# Mutating a minibinder against a ribonuclease P protein

The surface covered by this binder lay across several strands of the target and extended onto neighbouring loops and helices. It mixed nonpolar side chains with positively charged arginine and lysine. The target was the ribonuclease P protein component from an unclassified Nitrospirota bacterium, and the binder was a helical miniprotein of 69 residues. All structures and binding effects described here were computed, not measured, and may be mistaken.

Target sequence: MARLSEDRSFFLKKSGDIERVKKTGRRLPTPLFNLMSCRSDMPHARVGVIVGKRLGGAVVRNRAKRLFRELARRVRGRLVPGRDLLIFPRHGALEAAPLVLQEAWLAALRQQALMRSSEEA

Starting binder sequence: SVEEEAEKLFEEIKKIGSDDAFYALMKLIQAYMEEYKDDEELMEFLEKIFNAVFDAQLEAELGMKFKNQ

Co-folded model of the target and the binder:
């Protein structure tokens, strides 16, 4: 797809960045996923999706990763700049109706003040 | 009577199971944080407990150690 260059700058990959969010991030548990977020000096938001082995086999884990990366892409332009997010999918996310998952995702982003105001969106 | 309330809560958490028990505990802590948000010392203590419970459940789900500062 034509999103590879945007994906490179948007998705967190470096272990140092991931460890920093883990250490200092504001935590938000939900029934469908866990979220952590912290400030960064980047001019835009970045998102990492961390899938644990207890979620399932490789097919299941890859599906969860793709699901949450797509959810993140849909809001990329509306995320507050200078934020690093980590998403940890839970088993319930794979069984939730798409609308239920999307609503939970947006609610979590708003609860953590990660969405830009409607004036900017 | 505080001990009685604590035992009842603990028994309810044990009935929920590991994943649901952590979630229930975190929601309880969040409710206390909202009720006592003006008590700075209590809020600091509750935040430490919340973070510890969150990290414990996350480590269990991921199968990895999680450092909480």
């Amino acid at each position: 797809m034509a999103r590879l260059s945007e994906d490179r700058s948007f998705f967190l990959k470096k272990s140092g960045d991931i460890e920093r969010v883990k250490k200092t991030g504001r935590r938000l548990p939900t029934p469908l996923f866990n979220l952590m977020s912290c400030r960064s000096d980047m001019p835009h938001a970045r998102v990492g999706v961390i899938v644990g082995k207890r979620l399932g086999g490789a097919v299941v884990r890859n599906r969860a990763k793709r699901l949450f990366r797509e959810l993140a892409r849909r809001v990329r332009g509306r995320l507050v700049p200078g934020r690093d997010l980590l998403i940890f999918p839970r088993h319930g996310a794979l069984e939730a109706a798409p609308l239920v998952l999307q609503e939970a995702w947006l609610a979590a982003l708003r609860q953590q003040a990660l969405m830009r105001s409607s004036e900017e969106a | 009577s505080v001990e009685e309330e604590a035992e009842k809560l603990f028994e309810e958490i044990k009935k929920i199971g590991s994943d649901d028990a952590f979630y229930a505990l975190m929601k309880l802590i969040q409710a206390y944080m909202e009720e006592y948000k003006d008590d700075e010392e209590l809020m600091e203590f509750l935040e430490k407990i919340f973070n510890a419970v969150f990290d414990a459940q996350l480590e269990a789900e991921l199968g990895m150690k999680f450092k909480n500062q």

Each design carried a mutation in the binder and was compared with its parent, the best design up to that point.

## Tyr23Lys

Tyr23, in the binder's second helix, rested against target Pro29, Thr30 and Pro31. With lysine in its place, the modelled interface deteriorated sharply, and the starting design remained the parent.

No reliable binding arrangement emerged for the mutant. Proline rings make good partners for an aromatic face, and a flexible, positively charged chain was probably a poor substitute on an already basic surface.

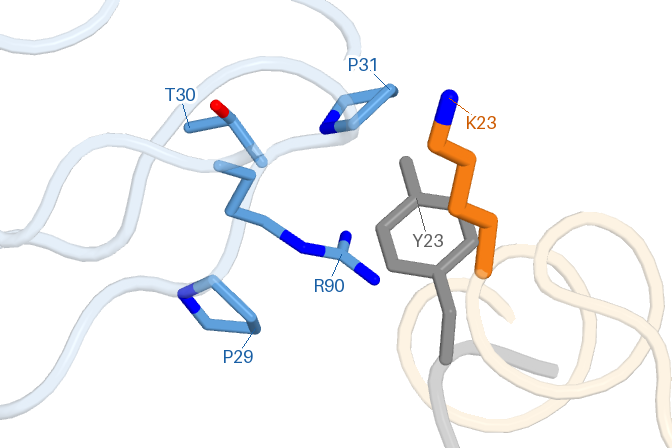
Tyr23Lys laid onto the parent's pose near target Pro29, Thr30, Pro31 and Arg90, with the old side chain gray, the new one orange and target residues blue. Each close-up shows one of several predicted models, with close polar atoms joined by dashes; the text goes by what most predictions agree on, which may be fewer bonds.

## Gln57Trp

In the binder's third helix, Gln57 formed a hydrogen bond with target Asn34. Exchanging it for tryptophan improved the modelled interface, and this design became the parent.

The indole lay against target Asn34 and Phe88, suggesting that broad packing was worth more here than the hydrogen bond. Elsewhere, binder Asp20 gained a salt bridge to target Arg90, Gln30 reached target Pro29 and Leu62 reached target Gly52, while binder Phe54 lost touch with Pro29. These adjustments may have shared in the gain.

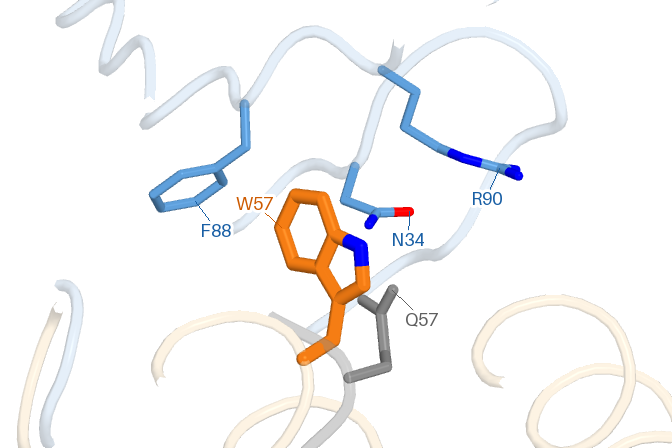
Gln57Trp with target Asn34, Phe88 and Arg90.

## Phe50Gln

Binder Phe50, also in the third helix, lay against target Arg27 and Pro29. The modelled interface deteriorated when it became glutamine, so phenylalanine was retained.

Glutamine only grazed Arg27. Binder Phe54 regained its contact with Pro29, but that apparently did not make up for losing a ring able to cover both the proline and the arginine side chain.

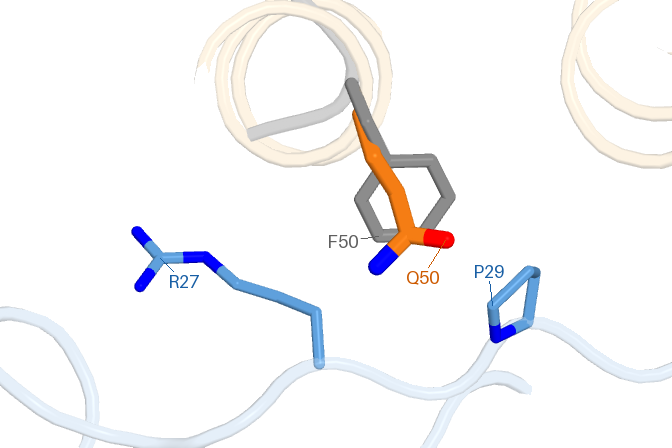
Phe50Gln with target Arg27 and Pro29.

## Leu62Val

Near the end of the third helix, binder Leu62 touched target Gly52 and Phe88. Shortening it to valine improved the modelled interface, and the mutation was carried forward.

Valine touched the same residues, so the contacts alone did not explain the gain. A more compact nonpolar side chain may simply have fitted the space more comfortably.

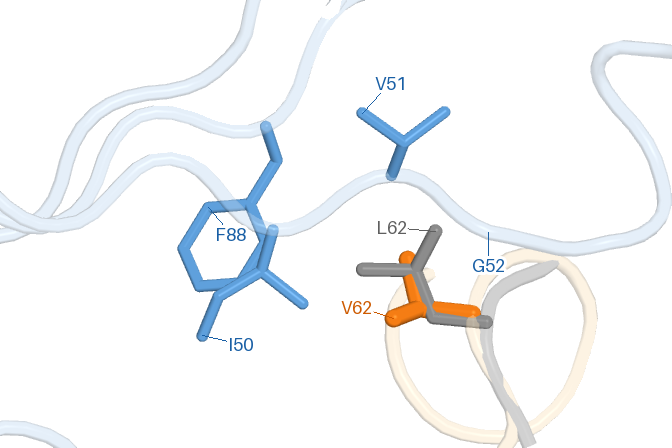
Leu62Val with target Ile50, Val51, Gly52 and Phe88.

## Tyr23Met

In the current parent, binder Tyr23 contacted target Arg90 as well as Pro29, Thr30 and Pro31. Methionine at this position caused the modelled interface to deteriorate and was not kept.

The new side chain still met Pro29 and Arg90 but no longer covered Thr30 or Pro31. Nonpolar character alone seemed insufficient, probably because a narrow chain could not span the patch as a flat ring did.

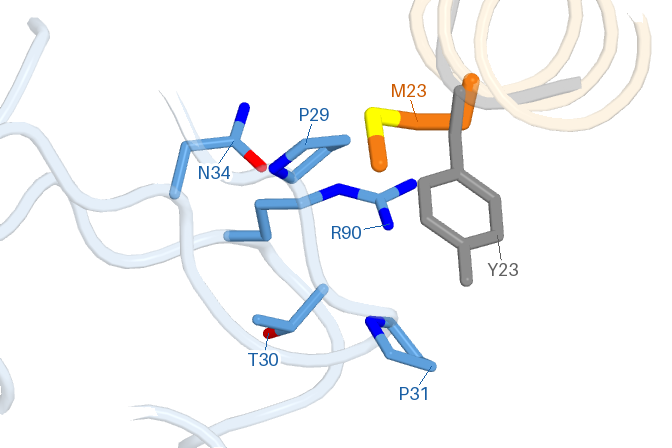
Tyr23Met with target Pro29, Thr30, Pro31, Asn34 and Arg90.

## Val62Asp

Binder Val62, which sat against target Gly52 and Phe88, was changed to aspartate. A large deterioration of the modelled interface followed, and valine stayed.

Aspartate formed a salt bridge with target Lys22, and the binder shifted position. Binder Leu58 now touched Lys22, but Phe54 came away from target Leu28, and Met64 from target Lys22 and Phe88. The charge pair evidently did not repay the lost packing. Both leucine and valine had suited this nonpolar site better than a carboxylate, which is costly to strip of water.

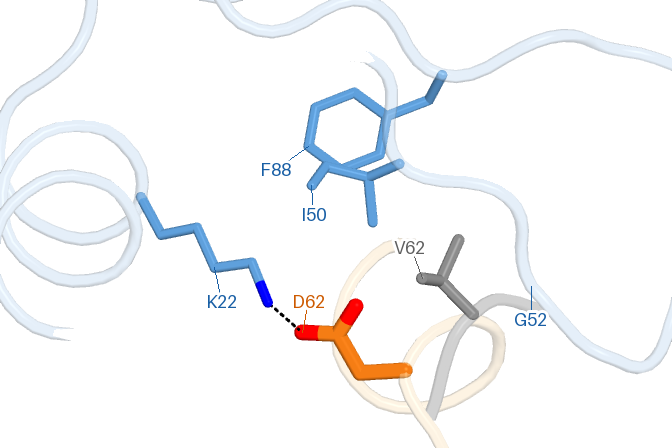
Val62Asp with target Lys22, Ile50, Gly52 and Phe88.

## Phe54Ile

From the middle of the third helix, binder Phe54 reached target Arg27, Leu28, Asn34 and Met36. On mutation to isoleucine, the modelled interface deteriorated severely, and the parent was unchanged.

The mutant could not be placed on the target with confidence. Isoleucine is hydrophobic, but it is shorter and branches close to the backbone, so it probably could not fill the space that the ring had occupied across the strands.

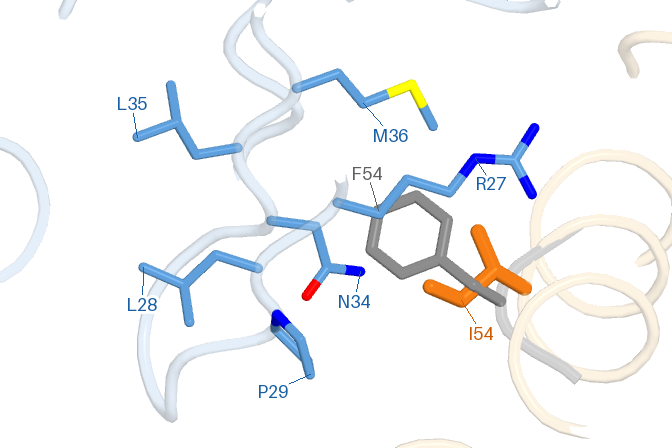
Phe54Ile with target Arg27, Leu28, Pro29, Asn34, Leu35 and Met36.

## Glu61Asn

Binder Glu61, in the third helix, had begun with polar bonds to target Asn34 and Arg90, but in this parent it leaned against target Arg54. Asparagine left the modelled interface essentially unchanged and was not adopted.

The shorter side chain made only glancing contact with target Gly52, Lys53 and Arg54. Since removing the negative charge cost so little, glutamate had probably been contributing little despite its basic neighbours.

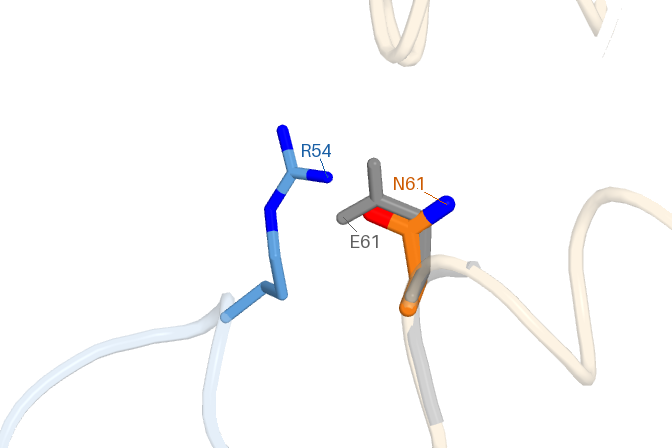
Glu61Asn with target Arg54.

## Tyr23Phe

This mutation removed the hydroxyl from binder Tyr23, whose side chain lay on target Pro29, Thr30, Pro31 and Arg90. The modelled interface held steady, and the parent kept its tyrosine.

Phenylalanine preserved all of these contacts. Taken with the lysine and methionine designs, this suggested that the aromatic ring did the useful work and the hydroxyl was dispensable.

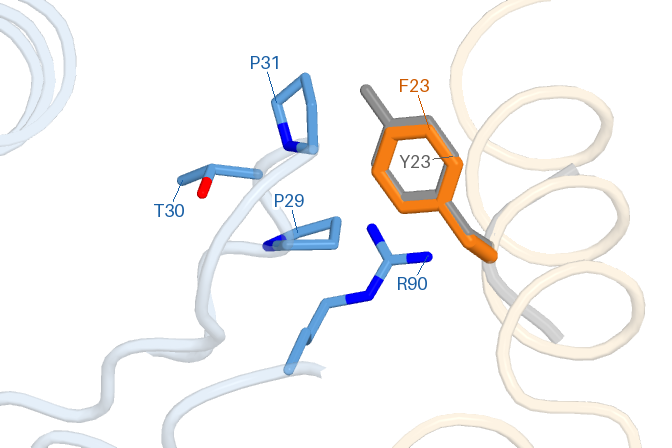
Tyr23Phe with target Pro29, Thr30, Pro31 and Arg90.

## Glu61Phe

Binder Glu61, still resting on target Arg54, was next replaced by phenylalanine. The modelled interface improved, making this design the new parent.

The ring lay against the same arginine. An aromatic face can cover arginine's aliphatic stem or stack with its flat, charged end, and it plausibly offered a better surface than either glutamate or asparagine had.

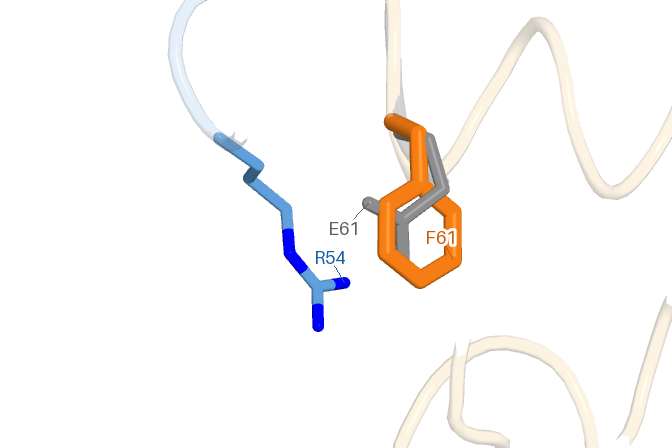
Glu61Phe with target Arg54.

## Ala60Lys

The neighbouring binder residue, Ala60, made only slight contact with target Arg54. Lysine there made no appreciable difference to the modelled interface, and alanine was retained.

The longer chain lay alongside Arg54 but also brought a positive charge close to it. Added packing and repulsion may have cancelled, or both may have been weak at this position.

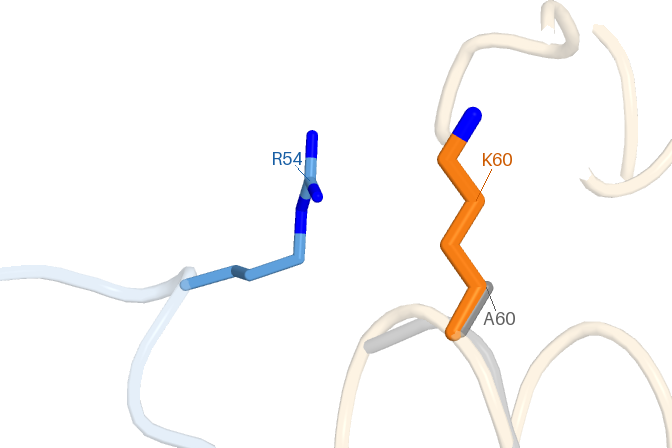
Ala60Lys with target Arg54.

## Leu58Phe

Binder Leu58, in the third helix, contacted target Phe88. When it was enlarged to phenylalanine, the modelled interface deteriorated markedly, so leucine stayed.

The ring touched target Lys22 as well as Phe88. However, binder Phe54 lost its contacts with target Leu28 and Pro29, and binder Trp57 lost its contact with target Arg90, all of which this parent had made. The extra bulk probably kept neighbouring side chains from settling onto the target.

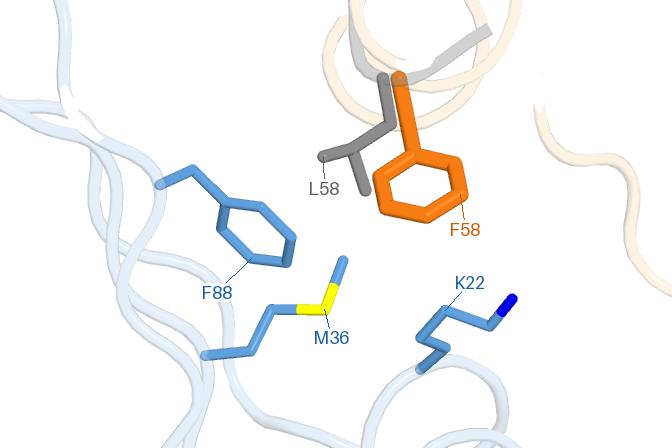
Leu58Phe with target Lys22, Met36 and Phe88.

## Tyr23Asn

Binder Tyr23, spanning target Pro29, Thr30, Pro31 and Arg90, was mutated to asparagine. This design showed a deterioration in the modelled interface and was set aside.

Asparagine made a hydrogen bond to target Asn34 and still touched Arg90, but it left the stretch from Pro29 to Pro31 uncovered. Binder Asp19 also stopped packing against Arg90. The new polar bond seemed a poor exchange for the ring, in keeping with the other substitutions at this position.

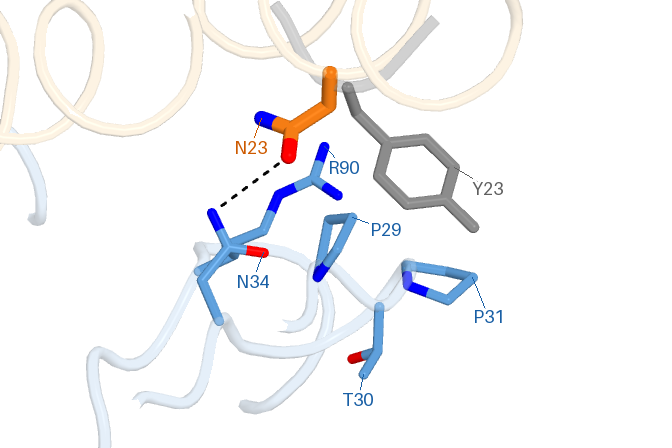
Tyr23Asn with target Pro29, Thr30, Pro31, Asn34 and Arg90.

## Glu40Pro

Glu40, near the start of the binder's third helix, had no persistent contact with the target. With proline, the modelled interface was much as before, and the mutation was not carried forward.

Proline likewise stayed clear of the target. Although it disrupts the middle of a helix, it is often accommodated in the first turn, which may explain why it was tolerated.

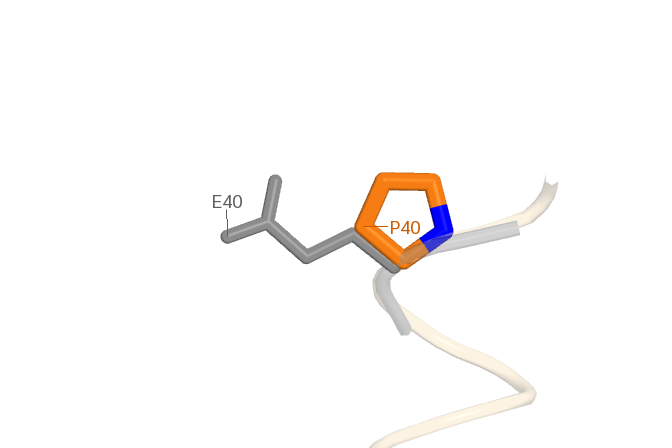
Glu40Pro, with no target residue near enough to be drawn.

## Ile13Thr

In the binder's first helix, Ile13 also made no lasting contact with the target. Threonine improved the modelled interface, and this design replaced the parent.

The new residue had no steady target partner either, so direct contacts could not account for the result. A subtle change in how the binder's helices sat together was possible but was not demonstrated.

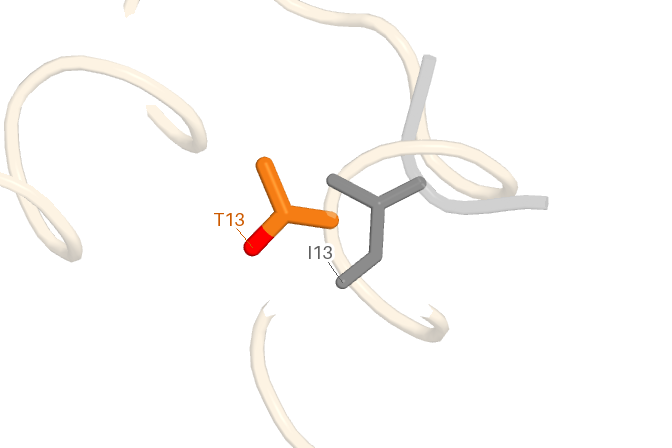
Ile13Thr, with the old binder laid onto the new pose and no target residue near enough to be drawn.

## Phe54Leu

Binder Phe54, now touching target Arg27, Leu28, Pro29, Asn34 and Met36, was changed to leucine. The modelled interface deteriorated greatly, and phenylalanine was kept.

As with isoleucine, no dependable pose was obtained. Leucine branches farther from the backbone, so branching alone was unlikely to explain both results. The site more probably required the reach and flat shape of the ring.

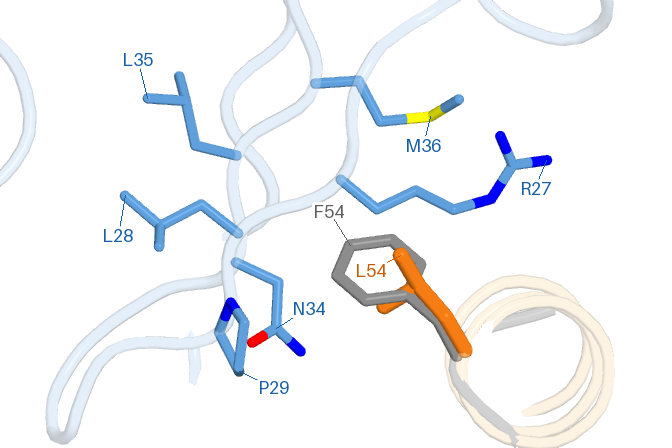
Phe54Leu laid onto the parent's pose near target Arg27, Leu28, Pro29, Asn34, Leu35 and Met36.

## Ile13Thr + Gln57Trp + Glu61Phe + Leu62Val

The best design overall combined these four mutations. Its modelled interface was greatly improved over that of the starting binder and was predicted with confidence.

Final binder sequence: SVEEEAEKLFEETKKIGSDDAFYALMKLIQAYMEEYKDDEELMEFLEKIFNAVFDAWLEAFVGMKFKNQ

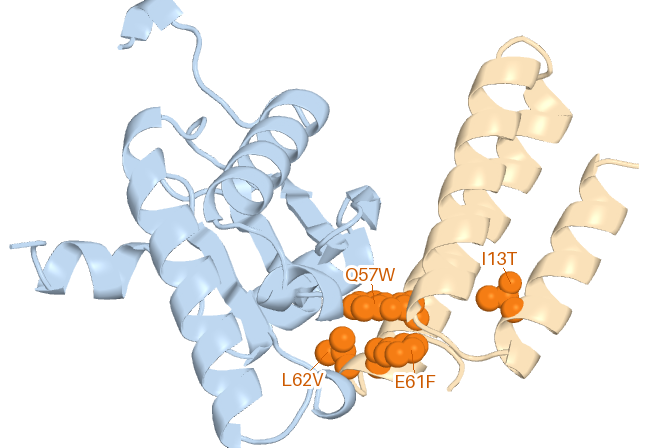
The whole final complex, with the target pale blue, the binder pale orange and side chains that differ from the start as orange spheres.

## What this target wanted from a binder

The predictions favored aromatic rings over the target's strands and prolines. Binder position 54 needed phenylalanine against target Arg27, Leu28, Pro29, Asn34 and Met36, where neither aliphatic replacement served. Position 23 accepted tyrosine or phenylalanine over target Pro29 to Pro31, and position 50 preferred phenylalanine to glutamine. Rings also outperformed polar side chains at position 57, with tryptophan on target Asn34, Phe88 and Arg90, and at position 61, with phenylalanine on target Arg54.

For the other positions facing target Phe88, the predictions favored modest nonpolar side chains: leucine at binder position 58 and valine at 62. Threonine was preferred at position 13 for reasons that remained unclear, while the changes at 40 and 60 were neutral. Salt bridges from binder Asp19 and Asp20 to target Arg90, and from binder Asp55 to target Arg27, accompanied this packing, although their value was not tested.

The changes to avoid, according to the predictions, were removing the established rings, adding bulk at position 58, and giving up close packing for a hydrogen bond or a charge pair.